Student: How does a nanobody grip a surface where greasy side chains lie among charged groups and exposed backbone? Covering the nonpolar parts risks burying polar atoms without partners.

Tutor: That is the problem posed by this site on an NlpC/P60 family protein from Hyphomicrobiales. Every structure and binding effect we discuss is a computational prediction, not a measurement.

Student: The target sequence is: MSCDAVDFVNRMIGRPYEPTRLHCWELTRQCQHEVFGRELPIVLAAPQSKRELIGMMAERDRHDDWCEVAGPAHGAVVFIGRESLGRVRAAIHAGVFLALDGGGVLHTDDPHGVAFESLAVLAARGWAAPSYYLPAR

The starting nanobody, numbered sequentially rather than by an antibody scheme, is: QVQLVESGGGLVRTGGSLRLSCAASGSISGIAATKWYRQAPGLQREWIATILRDGETFYASSVEGRFTGSRENEETVYLYLNNLEPEDTAVYYCEVILRRSFRSYWGQGTQVTVSS

Structure prediction before any mutation:
């Protein structure tokens, strides 16, 4: 099942952050499923590390592997750290890069909720060191 | 160019009610969501409500059950503030997020003051 990325973002943008029902990974999972037809595991709380997130992407009944790509690409899972939390790697954050309106990351965090923000805006907010993953296919 | 005007603030007694409005004008290609925030002196801006294009609403726990948002039309939303307490004293802001571009616009704010 897939739908237009603009339609998905319009449905989700502005929704509040929910620690168990709509955290950064759950938004990522829903976007990948609904827009790109990709399946990722459901987790109750946002993972605490990039290694944990990558491990979860690899554990599926489907045969696709996820591979890091050199830069932002439409539909890529994005992992990013935040310096404003005291350390760049103190908490890992996830989202989806979408090539809409010049490109941005669909993500959610407390207290801002679901937002679509350019890499420049994210950097200004203290988000750093993004890495991007797509199915190997 | 989008402009937002919040209005409806004022001075009320504890237990009183106000209706705030957020009116958008200008070159609007469509609104995906309208969000309400408040900021008391010396505190960080706090999200309190979201009203989506389809009318679905969400509230911070601090105001749920007392505040109600509704969409009047594409350009205008209301926030009904009931059972106001002194802790609700703040400048209230709206933020509008446009469809397709997903850009945000902010109003100048409207003061709500709740007296004992």
């Amino acid at each position: 099942m897939s739908c237009d990325a603009v339609d998905f973002v319009n449905r989700m943008i502005g929704r509040p952050y929910e620690p168990t029902r709509l955290h950064c990974w759950e938004l990522t999972r829903q976007c990948q499923h609904e827009v790109f037809g990709r399946e990722l595991p459901i987790v109750l709380a946002a993972p605490q590390s990039k290694r944990e997130l990558i491990g979860m992407m690899a554990e599926r009944d489907r045969h696709d592997d996820w591979c890091e790509v050199a830069g932002p690409a439409h539909g890529a899972v994005v992992f990013i750290g935040r310096e404003s939390l005291g350390r760049v790697r103190a908490a890992i954050h996830a989202g989806v890069f979408l090539a809409l309106d010049g490109g941005g990351v669909l993500h959610t965090d407390d207290p801002h909720g679901v937002a679509f923000e350019s890499l420049a805006v994210l950097a200004a907010r203290g988000w750093a060191a993004p890495s991007y993953y797509l199915p190997a296919r | 160019q989008v402009q937002l005007v919040e209005s409806g603030g004022g001075l009320v007694r504890t237990g009183g009610s106000l209706r705030l409005s957020c009116a958008a004008s200008g070159s609007i290609s469509g609104i995906a969501a309208t969000k309400w925030y408040r900021q008391a002196p010396g505190l960080q801006r706090e999200w309190i409500a979201t009203i989506l294009r389809d009318g679905e609403t969400f509230y911070a726990s601090s105001v749920e059950g007392r505040f109600t948002g509704s969409r009047e039309n594409e350009e205008t939303v209301y926030l009904y503030l009931n059972n106001l307490e002194p802790e609700d004293t703040a400048v209230y802001y709206c933020e509008v997020i446009l469809r397709r571009s997903f850009r945000s616009y902010w109003g100048q704010g409207t003061q709500v003051t709740v007296s004992s």

How do they meet?

Tutor: The binder's CDR3 covers a largely nonpolar patch formed by target V9, N10, I13, L100 and F116. CDR2 lies along the target loop from G14 to P16, framework W47 also rests on that proline, and K35 in CDR1 hydrogen-bonds to the backbone of target H112. Each candidate is built from the best design so far, the incumbent, and compared with it.

Student: The first candidate has F58->Y and F102->I. Binder F58, in CDR2, rests on target P16, while F102, in CDR3, spans the nonpolar patch. What happens?

Tutor: Predicted binding is much weaker, and the binder cannot be placed reliably. Isoleucine may cover too little of the patch, but with both mutations present we cannot assign blame.

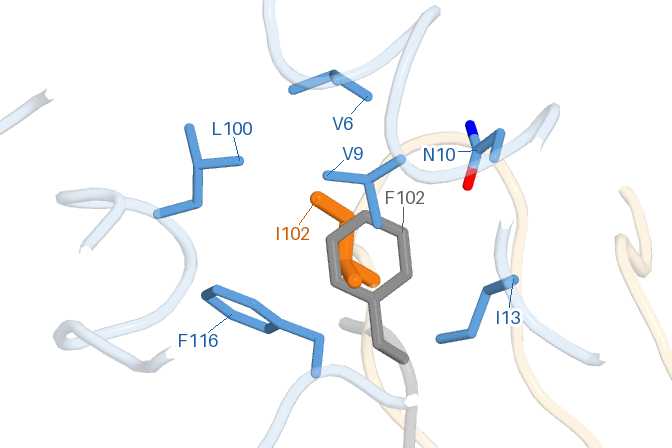
F102->I near target V9, N10, I13, L100 and F116, with the old side chain gray, the new one orange and target residues blue. In every panel, a dashed line is a polar contact in that particular model; the text counts only contacts that most of the models share.

Student: What about T50->W with F102->Y? Binder T50, in CDR2, touches target G14 and hydrogen-bonds to its backbone, and F102 covers the patch.

Tutor: The predicted effect is strongly negative, with no dependable pose. Tryptophan removes the threonine hydroxyl and adds bulk close to the target backbone, which could hurt, though the tyrosine may contribute too.

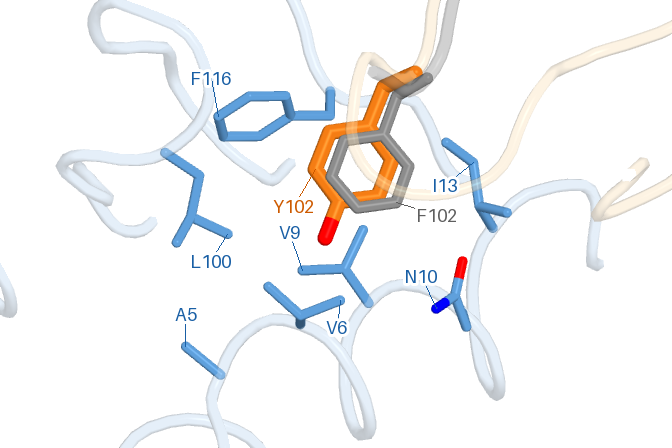
F102->Y near target V9, N10, I13, L100 and F116, with the variant laid onto the earlier design's pose.

Student: And F58->Y alone, at the ring lying against target P16?

Tutor: That is enough to make predicted binding much weaker and the pose uncertain. Aromatic rings generally sit well against proline, so perhaps the added hydroxyl is poorly accommodated, but the contacts don't show why. This mutation could account for the first candidate's loss, leaving F102->I unjudged.

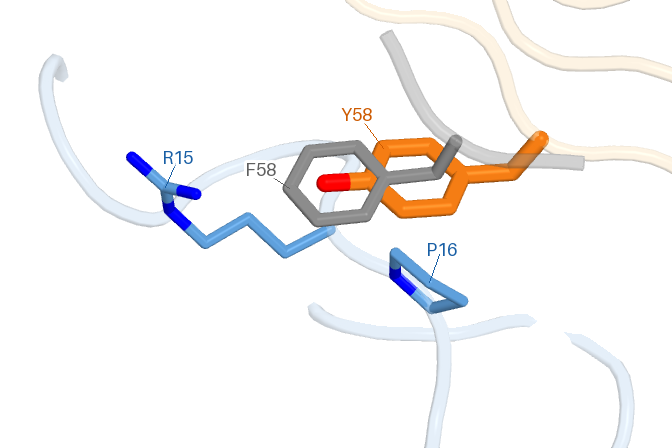
F58->Y beside target R15 and P16.

Student: Next come R53->Y and S101->T. Binder R53, in CDR2, has no lasting contact with the target, and S101, in CDR3, only grazes target D101.

Tutor: Predicted binding is essentially unchanged, so the incumbent stays. Y53 finds no regular partner either, and T101 still just brushes the aspartate. Both positions seem peripheral in this design.

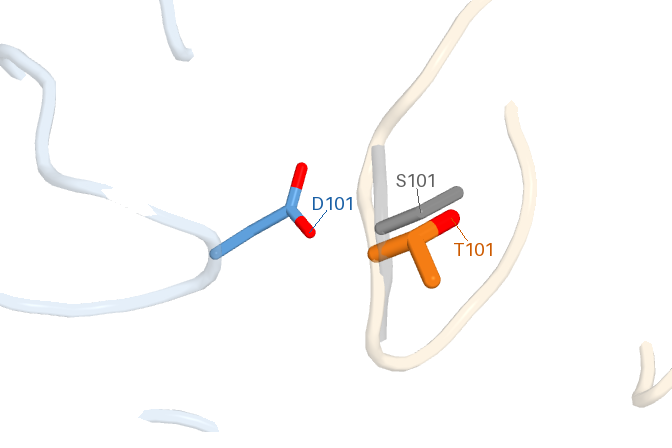
S101->T beside target D101.

Student: What does F102->Y do by itself, where phenylalanine meets target V9, N10, I13, L100 and F116?

Tutor: Its predicted effect is negative, and the placement becomes unreliable. A hydroxyl at the ring's tip may be costly to bury among nonpolar side chains. The loss is smaller than when T50->W accompanies it, suggesting that the tryptophan does harm of its own.

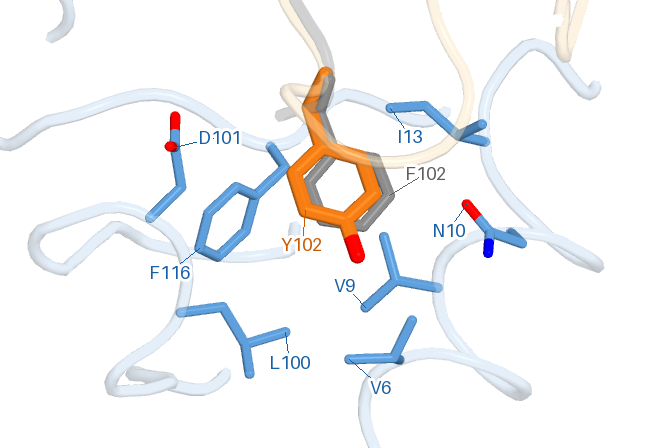
F102->Y near target V9, N10, I13, L100 and F116.

Student: Suppose we combine S101->L and F102->S, changing both the light contact with target D101 and the ring on the patch.

Tutor: Predicted binding is weaker, again without a trustworthy pose. Serine is small and polar, so it probably leaves the patch uncovered, and a leucine next door evidently doesn't rescue the design. Their separate effects are unknown.

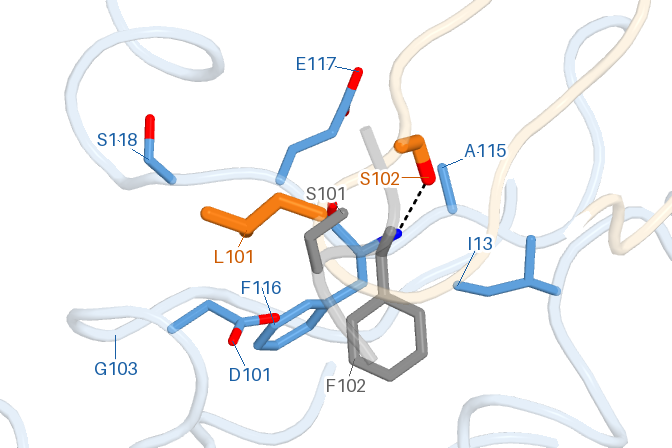
S101->L and F102->S, with target residues including I13, D101 and F116.

Student: How about E56->I with F102->L? Binder E56, in CDR2, forms a salt bridge with target R15, and F102 lies across the patch.

Tutor: The pair has a large negative predicted effect, and no convincing pose emerges. Isoleucine cannot pair with arginine's charge, while leucine lacks the broad face of a ring. Either could be responsible.

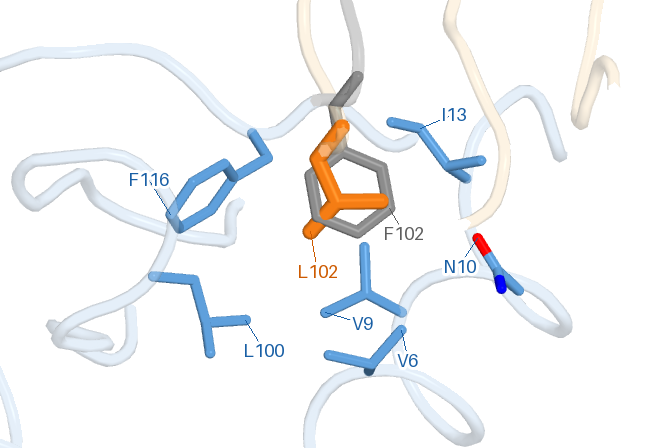
F102->L near target V9, N10, I13, L100 and F116.

Student: Binder A33, in CDR1, lightly touches target I13 and G14. What does A33->Q do?

Tutor: It makes predicted binding much weaker and leaves the binder's position in doubt. A light contact need not mean spare room, and glutamine may be too long for this spot beside the target loop.

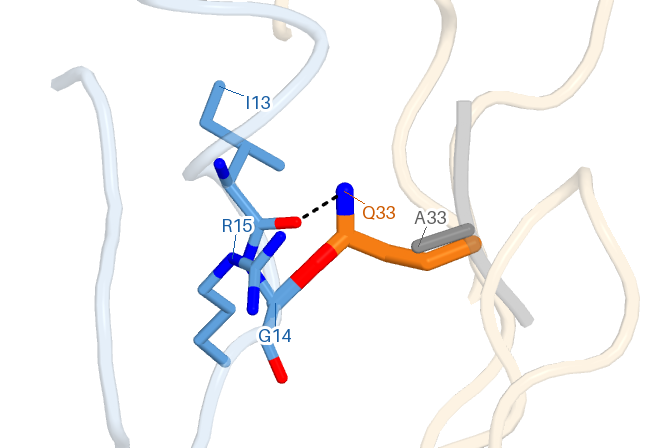
A33->Q beside target I13, G14 and R15.

Student: Now take S101->T with F102->W. The serine skims target D101, and the phenylalanine covers target V9, N10, I13, L100 and F116.

Tutor: Predicted binding is much stronger, and this candidate becomes the incumbent. Binder W102 keeps those contacts, reaches target V6 and hydrogen-bonds to target N10, while binder T101 now settles against target D101. The indole offers a wider nonpolar face along with an NH donor, which seems to suit a greasy patch bordered by asparagine. Since S101->T changes little alongside R53->Y, tryptophan is the likelier cause, but it is not tested alone.

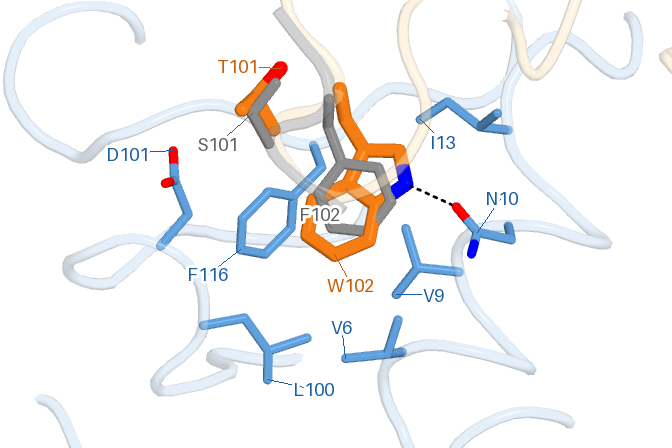
F102->W and S101->T with target V6, V9, N10, I13, L100, D101 and F116.

Student: On that new incumbent, what follows from A33->M, where the alanine brushes target I13 and G14?

Tutor: The predicted effect is strongly negative, and the pose is no longer dependable. Methionine is nonpolar yet fares badly as glutamine does, which points toward size rather than polarity.

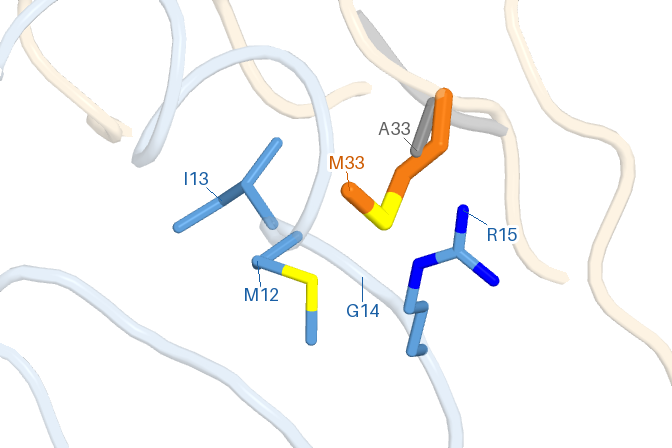
A33->M near target M12, I13, G14 and R15, with the variant laid onto the earlier design's pose.

Student: And A33->G with T101->R? The binder's alanine just reaches target I13 and G14, and its threonine rests against target D101.

Tutor: Predicted binding is much weaker. Binder G33 keeps no consistent contact, and R101 only grazes the aspartate, with no salt bridge despite the opposite charges. Losing the methyl, loosening CDR1 or giving up the threonine's fit might each matter, and this pair cannot distinguish them.

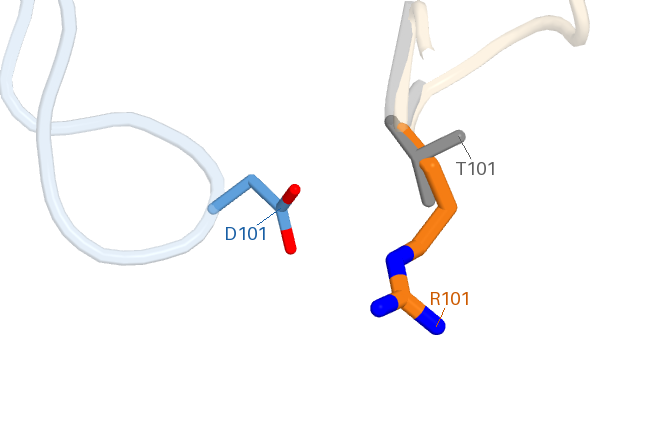
T101->R beside target D101.

Student: What about A33->L, at that same faint contact with target I13 and G14?

Tutor: There is a large negative predicted effect. Leucine does press against both residues, and binder T50 gains packing with target G14. But binder W47 loses target P16, L52 loses target R15, and I97 loses target I13. The larger side chain appears to wedge the surfaces apart, so a closer local contact costs contacts elsewhere.

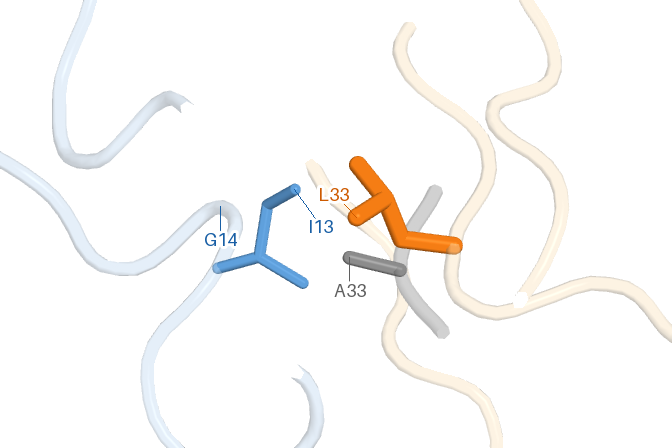
A33->L beside target I13 and G14.

Student: Consider T50->K with W102->Y. Binder T50 hydrogen-bonds to the backbone of target G14, and W102 covers the patch while bonding to target N10.

Tutor: Predicted binding comes out much weaker, with no reliable placement. Tyrosine gives up the indole, and lysine puts a long, charged chain where a short one meets backbone, near the positive target R15. Both are plausible liabilities.

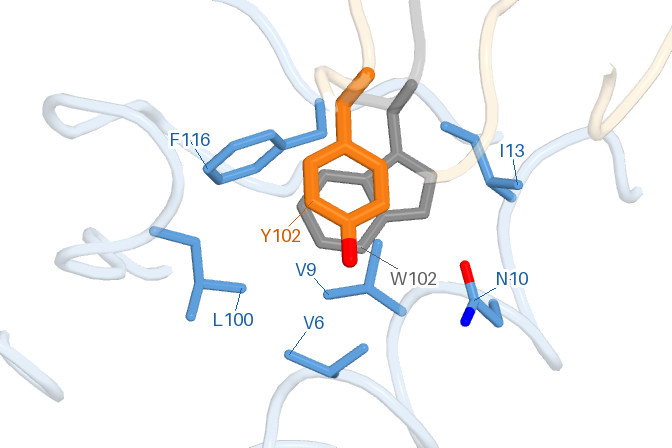
W102->Y near target V6, V9, N10, I13, L100 and F116.

Student: Glutamine can also donate a hydrogen bond. How does W102->Q fare in place of the ring that covers the patch and bonds to target N10?

Tutor: The predicted effect is strongly negative, and the pose is uncertain. A donor alone is apparently not enough. The broad nonpolar face probably supplies much of tryptophan's value.

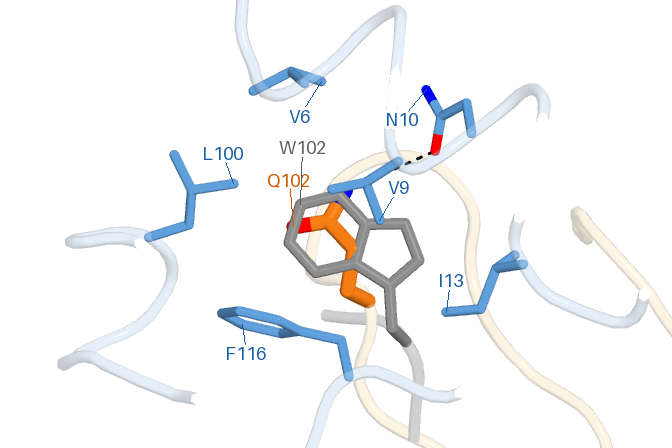
W102->Q near target V6, V9, N10, I13, L100 and F116.

Student: What does F58->W do to the binder's contact with target P16?

Tutor: Predicted binding is weaker. W58 keeps the proline and adds target R15, and binder T50 gains packing with target G14, so the contacts don't explain the loss. Nor does size alone explain this position, since the smaller tyrosine shows a larger loss, albeit in the starting design.

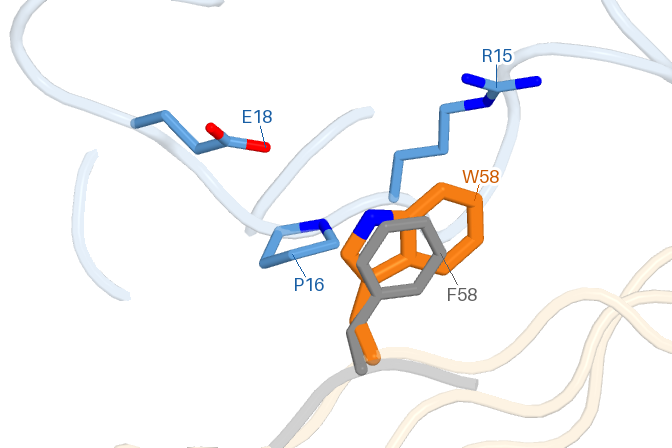
F58->W beside target R15, P16 and E18.

Student: Binder R100, in CDR3, makes only glancing contact with target V6, N10 and D101. What happens with R100->N?

Tutor: The predicted effect is positive, making this the new incumbent. Binder N100 hydrogen-bonds to target N10 through both backbone and side chain. A short amide seems better matched to that nearby asparagine than a long, flexible arginine, and here a single mutation accounts for the gain.

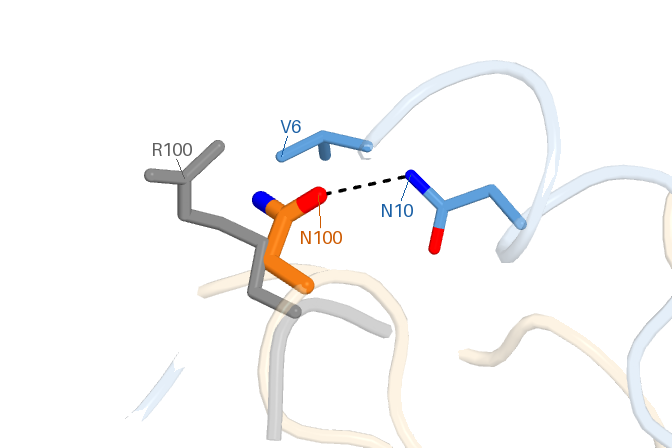
R100->N beside target V6 and N10.

Student: And F58->H with T101->I? Binder F58 lies against target P16, and binder T101 against target D101.

Tutor: Predicted binding stays about level, and the incumbent is kept. H58 still meets the proline and I101 the aspartate, although the salt bridge from binder R103 to target D101 disappears. Both replacements roughly preserve shape, which may be why they are tolerated, but opposing effects could also cancel.

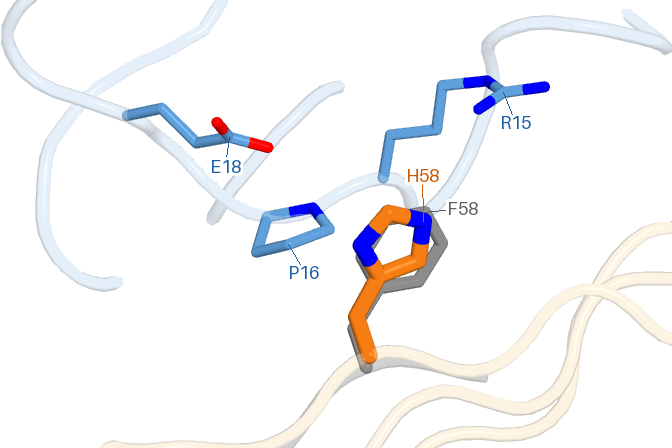
F58->H beside target R15, P16 and E18.

Student: Which design is best overall?

Tutor: The one carrying R100->N, S101->T and F102->W. Its predicted binding is much stronger than the starting design's, and its modelled interface is confident. Its sequence is: QVQLVESGGGLVRTGGSLRLSCAASGSISGIAATKWYRQAPGLQREWIATILRDGETFYASSVEGRFTGSRENEETVYLYLNNLEPEDTAVYYCEVILRNTWRSYWGQGTQVTVSS

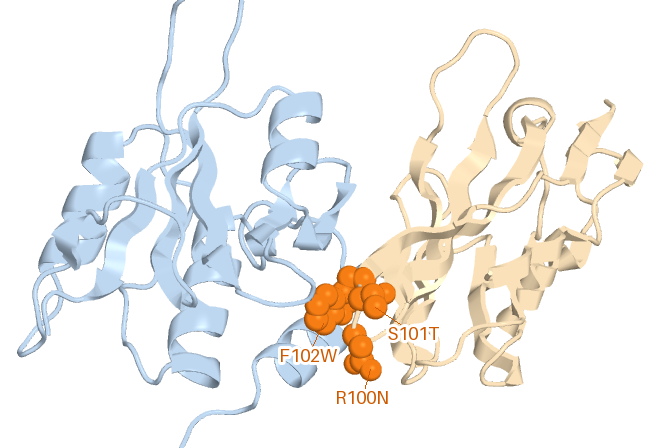
The whole final complex, with the target pale blue, the binder pale orange and the side chains that differ from the start as orange spheres.

Student: So what does this target want from a binder?

Tutor: In CDR3, the predictions favor tryptophan at binder position 102, covering target V6, V9, I13, L100 and F116 while bonding to N10, and a short amide at binder position 100 to engage that same asparagine. Binder I97 and R99 flank these contacts at target I13 and N10. Target D101 is met by a compact, branched residue at binder position 101 and by the charge of R103.

Elsewhere, the favored design keeps binder T50 and K35 bonded to the backbone of target G14 and H112, L52 and E56 against target R15, and W47 and F58 against target P16, though most of these are not tested singly. The predictions argue against anything bulkier than alanine at binder position 33, tyrosine or tryptophan at 58, tyrosine or glutamine at 102, and, less certainly, large side chains at 50. They favor covering the nonpolar patch broadly and satisfying its polar edge, without crowding the neighboring target loop.